Interviewer: The target is a bacterial HEPN domain-containing protein: MDVLDVDQEKGLLARLYEALALGKKQDAFEFLALSERHYIESRWSDCIANCRKFLELTLQEGALALSLAKQKNFPPESVERPVEVRQFLEREGLIEKKERESLDKIYGLLSHTGSHPYMAEKDQARLLRQLSMTLSQFVLLRLEGALR

The starting minibinder is: RRRRDIDEDEDEDDRRDRREFREFKAILKFLDKLIDDRDSRVREFVKRYAKKLLKEIKAIFKKNNGDFLDELEKILEKLGKKRDRDRDRDRDR

The predicted pose of the binder on its target:
Amino acid sequence: MDVLDVDQEKGLLARLYEALALGKKQDAFEFLALSERHYIESRWSDCIANCRKFLELTLQEGALALSLAKQKNFPPESVERPVEVRQFLEREGLIEKKERESLDKIYGLLSHTGSHPYMAEKDQARLLRQLSMTLSQFVLLRLEGALR
Amino acid sequence: RRRRDIDEDEDEDDRRDRREFREFKAILKFLDKLIDDRDSRVREFVKRYAKKLLKEIKAIFKKNNGDFLDELEKILEKLGKKRDRDRDRDRDR
């Protein structure tokens, strides 16, 4: 389940990056590799931090691709603000309000590595890594459908 | 110097845990809604990964915090996840 499912998700993510001509593919996949390495090394907070960076960069590059395709102005300062990236994706109709709210919640969870979790840190890191990849794939699938 | 007031830290940790559980719950509702998405590629993606993810979340909560398990089961029932009554406890029917 864990390793094999992650490898299949990496393969789909790589195809989506290429099909959408997204920038920063090497940087994004380095974050995924670092998250896996930290997980193996029992560095749960570092694993989660790299999952957050992967999700942020993927949505950033997706928003840039959407902005270009729709000929919309997406300011450079907004690109660096993950909240504004998610708001742009909703505003342009790529995702619905409740979908954007779900992305907001995963960002919150990825930003709070706790010493007192409702679950063991190992399980939290594994779950959050899977969620960050899953939600990234969802957004990129929506983007591929919108951009053809 | 000894640590802070332990009772205050434990109360804040409990409130944080409940907030985070509600956020996981909202994410689960979102994923279940995608089962009926208009885009067939999203539907197939969700069928492949969301069901595995829901099963993984259930196993994690069962292992770490049984109090959340009852709420998770209610969410799964409300979101229209088909379930055999005999399979709620890994029984086959």
């Amino acid at each position: 389940m864990d390793v094999l499912d992650v490898d299949q998700e990496k393969g789909l993510l790589a195809r989506l990056y290429e099909a959408l001509a997204l920038g920063k593919k090497q940087d994004a996949f380095e974050f995924l590799a670092l998250s896996e390495r930290h997980y193996i090394e029992s560095r749960w907070s570092d694993c989660i931090a790299n999952c957050r960076k992967f999700l942020e960069l993927t949505l950033q590059e997706g928003a840039l691709a959407l902005s270009l395709a729709k000929q919309k102005n997406f300011p450079p300062e907004s690109v660096e603000r993950p909240v504004e990236v998610r708001q742009f994706l909703e505003r342009e109709g790529l995702i619905e309000k409740k979908e954007r709210e779900s992305l907001d919640k995963i960002y919150g969870l990825l930003s709070h590595t706790g010493s007192h979790p409702y679950m063991a840190e190992k399980d939290q890191a594994r779950l959050l890594r899977q969620l960050s990849m899953t939600l990234s794939q969802f957004v990129l699938l929506r983007l591929e459908g919108a951009l053809r | 110097r000894r640590r802070r007031d332990i009772d205050e830290d434990e109360d804040e940790d409990d409130r944080r845990d409940r907030r985070e559980f509600r956020e996981f719950k909202a994410i689960l509702k979102f994923l279940d809604k995608l089962i009926d998405d208009r885009d067939s590629r999203v539907r197939e993606f969700v069928k492949r990964y969301a069901k595995k993810l829901l099963k993984e979340i259930k196993a994690i909560f069962k292992k770490n915090n049984g109090d959340f398990l009852d709420e998770l089961e209610k969410i799964l029932e409300k979101l229209g996840k088909k379930r055999d009554r005999d399979r709620d406890r890994d029984r086959d029917r």

All structures and changes in binding discussed here come from prediction, not measurement.

What happens with the first candidate, E23->D/D37->H/F45->A?

Designer: It ranks far lower than the start, which remains our reference, and no reliable complex emerges. Originally, binder E23 lies against target K105 and L109, D37 pairs with target R142, and F45 covers target T134, Q137, F138 and L141. Losing the ring or the salt bridge could be responsible.

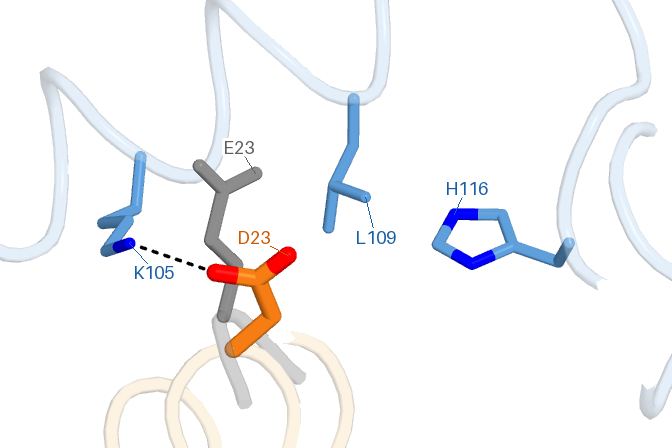
E23->D near target K105, L109 and H116, with the old side chain gray, the new one orange and target residues blue. Here and below, any dashes link polar atoms that lie close in one sampled model; some don't hold up in repeat predictions, and the text doesn't count them.

Interviewer: And E23->D alone?

Designer: The modelled interface improves, making this the reference. The shorter acid, on the first helix, leaves target L109 and forms a salt bridge with K105. Binder E20 gains a hydrogen bond to target Y118, while binder K33 loses its pairing with target E96. The new polar contacts may outweigh that loss.

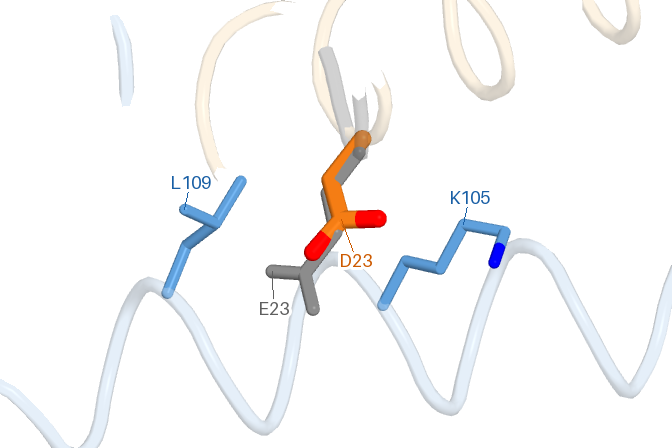
E23->D beside target K105 and L109.

Interviewer: What about F24->H/I27->V/F30->L, all on that helix?

Designer: Predicted binding is much weaker, and the binder's placement is uncertain. In the reference, these residues form a hydrophobic stripe: F24 meets target L109, Y118 and L127, I27 meets target I106 and L131, and F30 meets target L135 and F138. Smaller or more polar replacements probably fill this surface poorly.

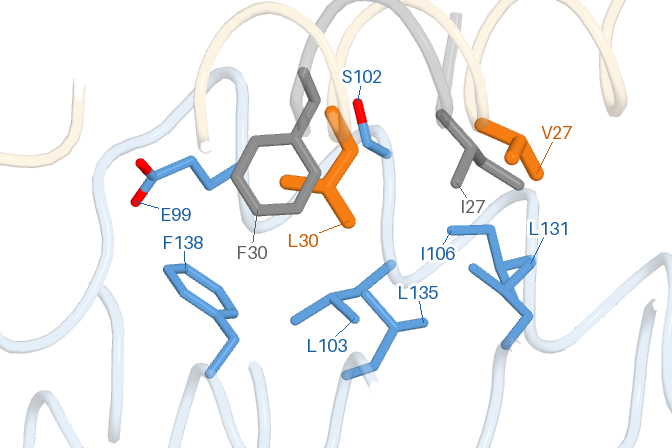
F30->L and I27->V with target I106, L131, L135 and F138.

Interviewer: How does D37->N/V42->N fare?

Designer: It underperforms badly in silico, with no dependable binding arrangement. Binder D37, in a loop, sits near the like charge of target E99 but pairs with R142. V42, on the second helix, touches target F138 and L141. Removing the charge, putting an amide against nonpolar side chains, or both could explain the drop.

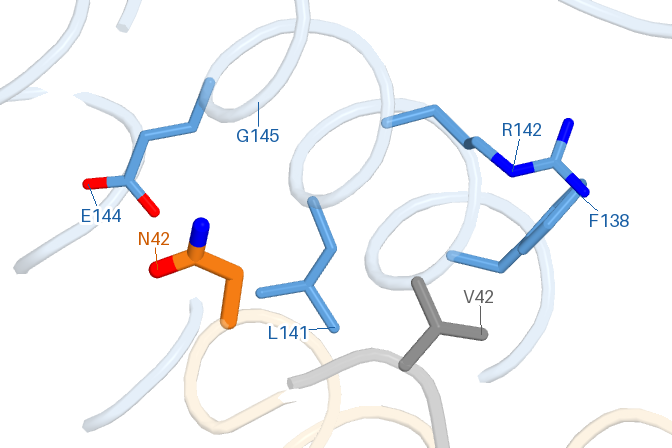
V42->N laid onto the reference pose, near target F138, L141 and R142.

Interviewer: What does K33->S/V42->I/K78->E do?

Designer: It ranks higher, and all three substitutions carry forward. Binder positions 33 and 78 make no lasting target contact before or after. I42 keeps valine's partners, target F138 and L141, and its extra carbon may fit them more snugly, though that effect is not isolated. The gain comes despite binder D23 losing its salt bridge to target K105.

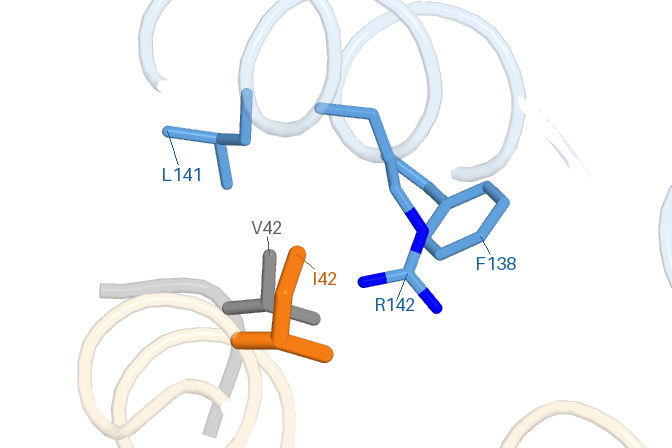
V42->I beside target F138, L141 and R142.

Interviewer: And F45->Q?

Designer: The modelled interface deteriorates sharply. The phenylalanine on the second helix spans target T134, Q137, F138 and L141, whereas glutamine only grazes target L12. As the sole substitution, it points directly to this position, where a broad hydrophobic ring seems to supply packing that a flexible amide cannot.

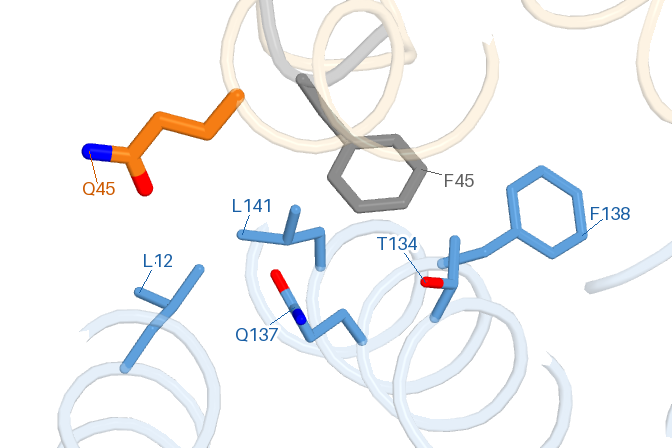
F45->Q among target L12, T134, Q137, F138 and L141.

Interviewer: What about R48->W, a turn farther along?

Designer: The ranking is essentially unchanged, so the reference keeps arginine. It has no stable target partner, while tryptophan rests against target E9. An added contact does not necessarily bring a predicted gain.

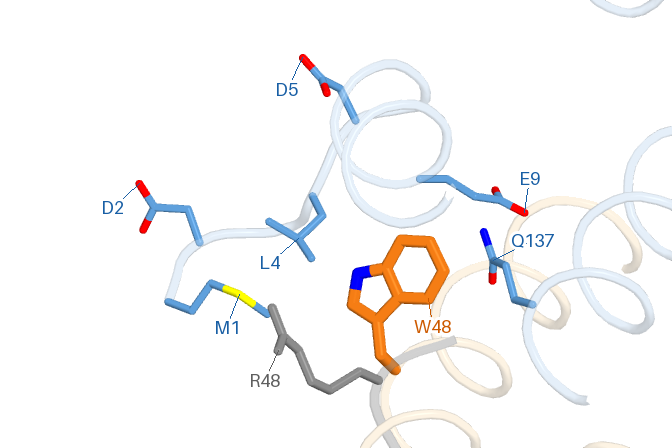
R48->W near target L4, D5, E9 and Q137.

Interviewer: How does I27->V/F45->Q/L72->A compare?

Designer: It is predicted to bind far worse. Binder V27 retains target I106 and L131 but loses K105, and Q45 again trades the ring's partners for target L12. Position 72, on the third helix, has no steady target contact either way. F45->Q is very damaging alone, so this says little about the other substitutions.

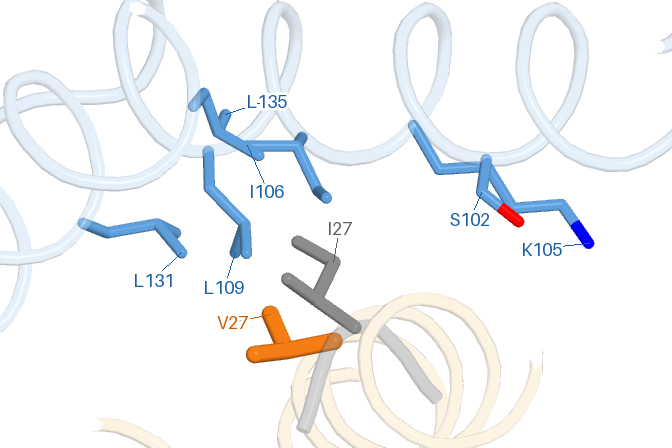
I27->V with target K105, I106 and L131.

Interviewer: And R41->N/R48->N/I60->H?

Designer: That candidate ranks much lower. Binder R41 forms a salt bridge with target E144 and a hydrogen bond to the backbone of target L141; the shorter, neutral asparagine hardly reaches L141. Binder residue 60 shifts from target D123 to Q124, residue 48 stays unengaged, and nearby contacts with target Y118 and M119 disappear. Both ends of the second helix may suffer.

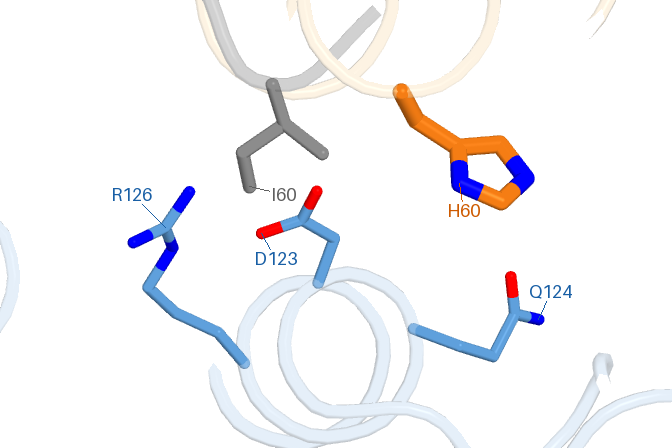
I60->H near target D123, Q124 and R126.

Interviewer: What comes of F21->D/F45->K/F68->K?

Designer: Predicted binding is far weaker, with no convincing complex. Charges replace three binder rings: F45 on the patch around target F138, F68 against target Y118, and F21, which lacks a regular target partner. Losing F45 is a likely cause, though the others might matter too, perhaps for the binder's fold.

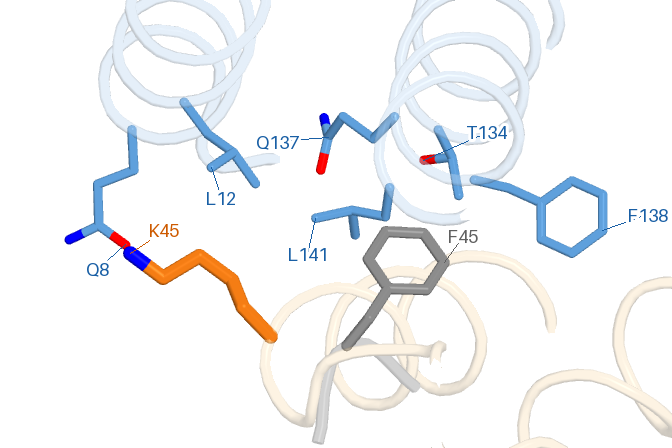
F45->K among target L12, T134, Q137, F138 and L141.

Interviewer: What about E20->P/D39->L?

Designer: It underperforms heavily in silico and cannot be placed reliably. Binder E20 lies against target L109 and hydrogen-bonds to H116 and Y118, while the binder's loop residue D39 has no consistent target contact. Proline cannot make those bonds and may distort the first helix, making it the likelier culprit.

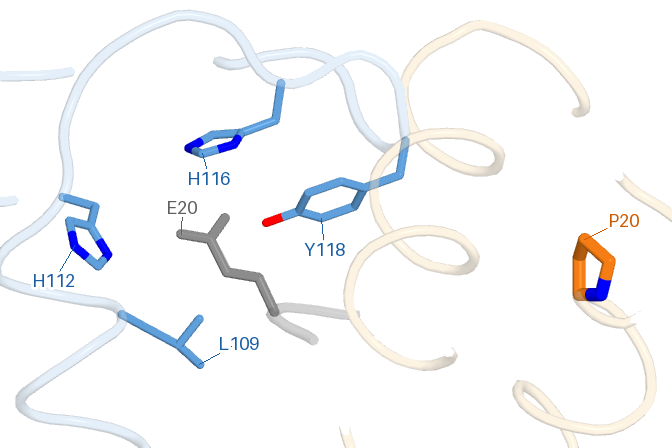
E20->P laid onto the reference pose, near target L109, H116 and Y118.

Interviewer: And R19->E/Y49->P/E56->Q?

Designer: This one is predicted to bind better and becomes the reference. On the second helix, P49 keeps tyrosine's contact with target E9 but loses L4, and Q56 exchanges a salt bridge with target R126 for packing against L127. Binder position 19 remains unengaged. Target L131 gains binder L31 as a partner and loses F24. These contacts do not clearly explain the gain.

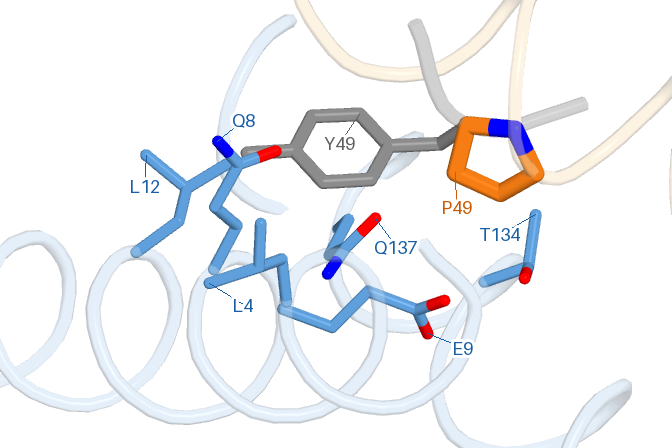
Y49->P near target L4, E9 and T134.

Interviewer: What if that proline changes again, with P49->K?

Designer: Predicted binding stays about level, and proline is retained. Lysine turns the contact with target E9 into a salt bridge, touches target T134 and hydrogen-bonds to Q137. Meanwhile, binder L31 loses target L131 and binder L53 loses target T134, so gains and losses may cancel.

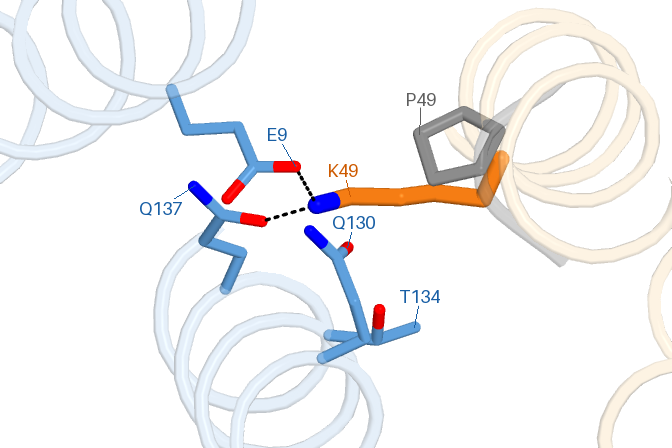
P49->K with target E9, T134 and Q137.

Interviewer: How does D23->I/L54->I do?

Designer: It outperforms the reference in silico and replaces it. Binder D23 has by now regained its salt bridge with target K105; isoleucine gives that up but lies against both K105 and L109. A nonpolar group plausibly suits the leucine and the lysine's hydrocarbon stem. Binder N64 also gains a hydrogen bond to the backbone of target Y118. Position 54 has no persistent target contact either way, but could contribute indirectly.

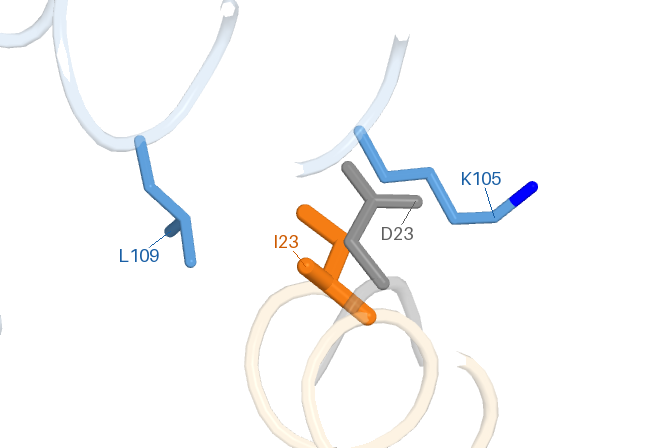
D23->I beside target K105 and L109.

Interviewer: What about L53->I/F61->L/G66->S?

Designer: It ranks lower. Binder I53 keeps leucine's contacts with target Q130, L131 and T134, and position 66 stays off the interface. Replacing binder F61 removes its contact with target Y118. That lost aromatic packing is the most visible explanation, although changes in the binder's shape could also count.

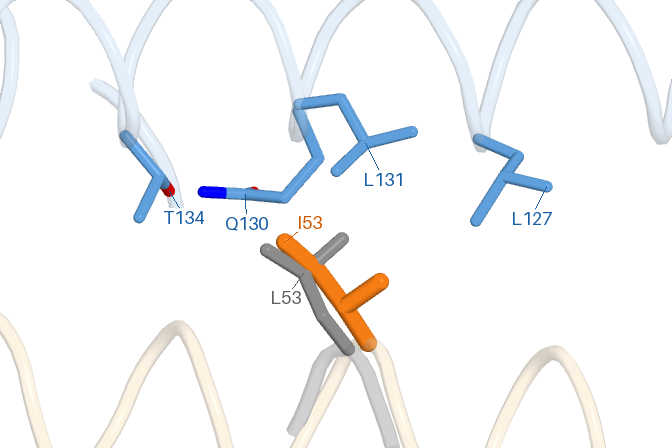
L53->I with target L127, Q130, L131 and T134.

Interviewer: And R38->M/K52->Y/I57->L?

Designer: The modelled interface deteriorates severely, leaving no trustworthy arrangement. In the reference, binder R38 pairs with target E96, K52 pairs with target D5, and I57 touches target L127. Neither methionine nor tyrosine can keep a salt bridge, which may matter more than the altered branching at 57.

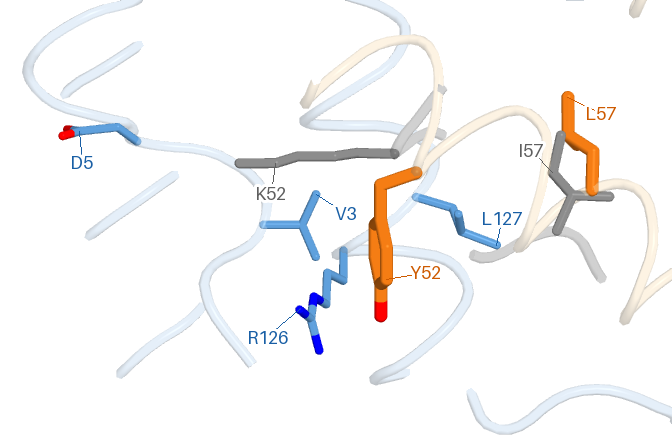
K52->Y and I57->L near target D5, R126 and L127.

Interviewer: How does I23->Y/L31->I/N64->Q fare?

Designer: It ranks about the same, so the reference stands. Each replacement keeps its partners: Y23 meets target K105 and L109, I31 meets target L131, and Q64 still bonds to the backbone of target Y118. These positions appear to tolerate some change in shape.

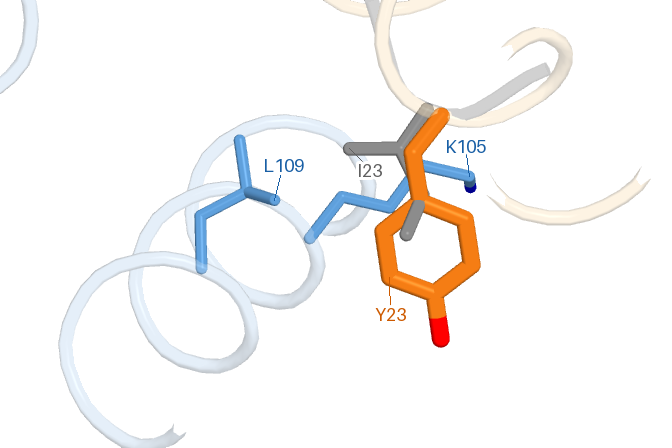
I23->Y beside target K105 and L109.

Interviewer: Which design is best overall?

Designer: The one produced by D23->I/L54->I, which ranks far higher than the start and has a confidently predicted interface. Relative to the start, it carries R19->E/E23->I/K33->S/V42->I/Y49->P/L54->I/E56->Q/K78->E.

Its sequence is: RRRRDIDEDEDEDDRRDREEFRIFKAILKFLDSLIDDRDSRIREFVKRPAKKLIKQIKAIFKKNNGDFLDELEKILEELGKKRDRDRDRDRDR

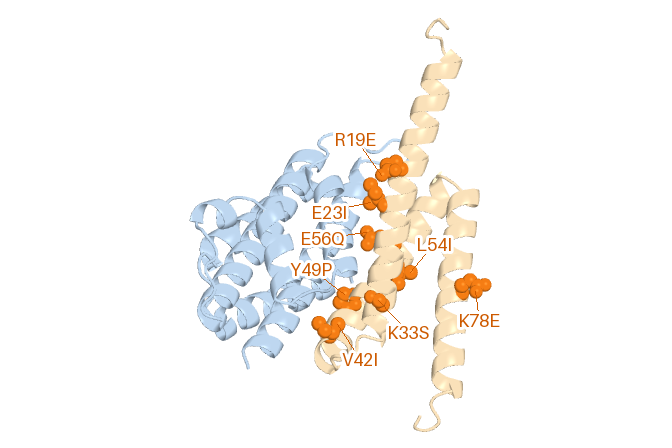
The final complex, with the target pale blue, the binder pale orange and side chains that differ from the start as orange spheres.

Interviewer: What does this target want from a binder?

Designer: The predictions favor a hydrophobic face spread over two helices. On the first, binder F24, I27 and F30 cover target L109, I106, L131, L135 and F138. On the second, I42 and F45 gather around target L141, L53 and I57 meet target L131 and L127, and F61 reaches target Y118. The case for a large nonpolar ring is clearest at 45; most other evidence comes from combined substitutions.

Around that face, the predictions favor complementary charges: binder D37, R38, R41 and K52 opposite target R142, E96, E144 and D5, respectively. Binder E20 and N64 add hydrogen bonds near target H116 and Y118. There is more freedom at binder position 23, which accepts isoleucine or tyrosine, and at 48 and 49.

The lower-ranking candidates suggest avoiding smaller or polar residues in the hydrophobic face, neutral replacements for those paired charges, and proline at 20, although proline is accommodated at 49.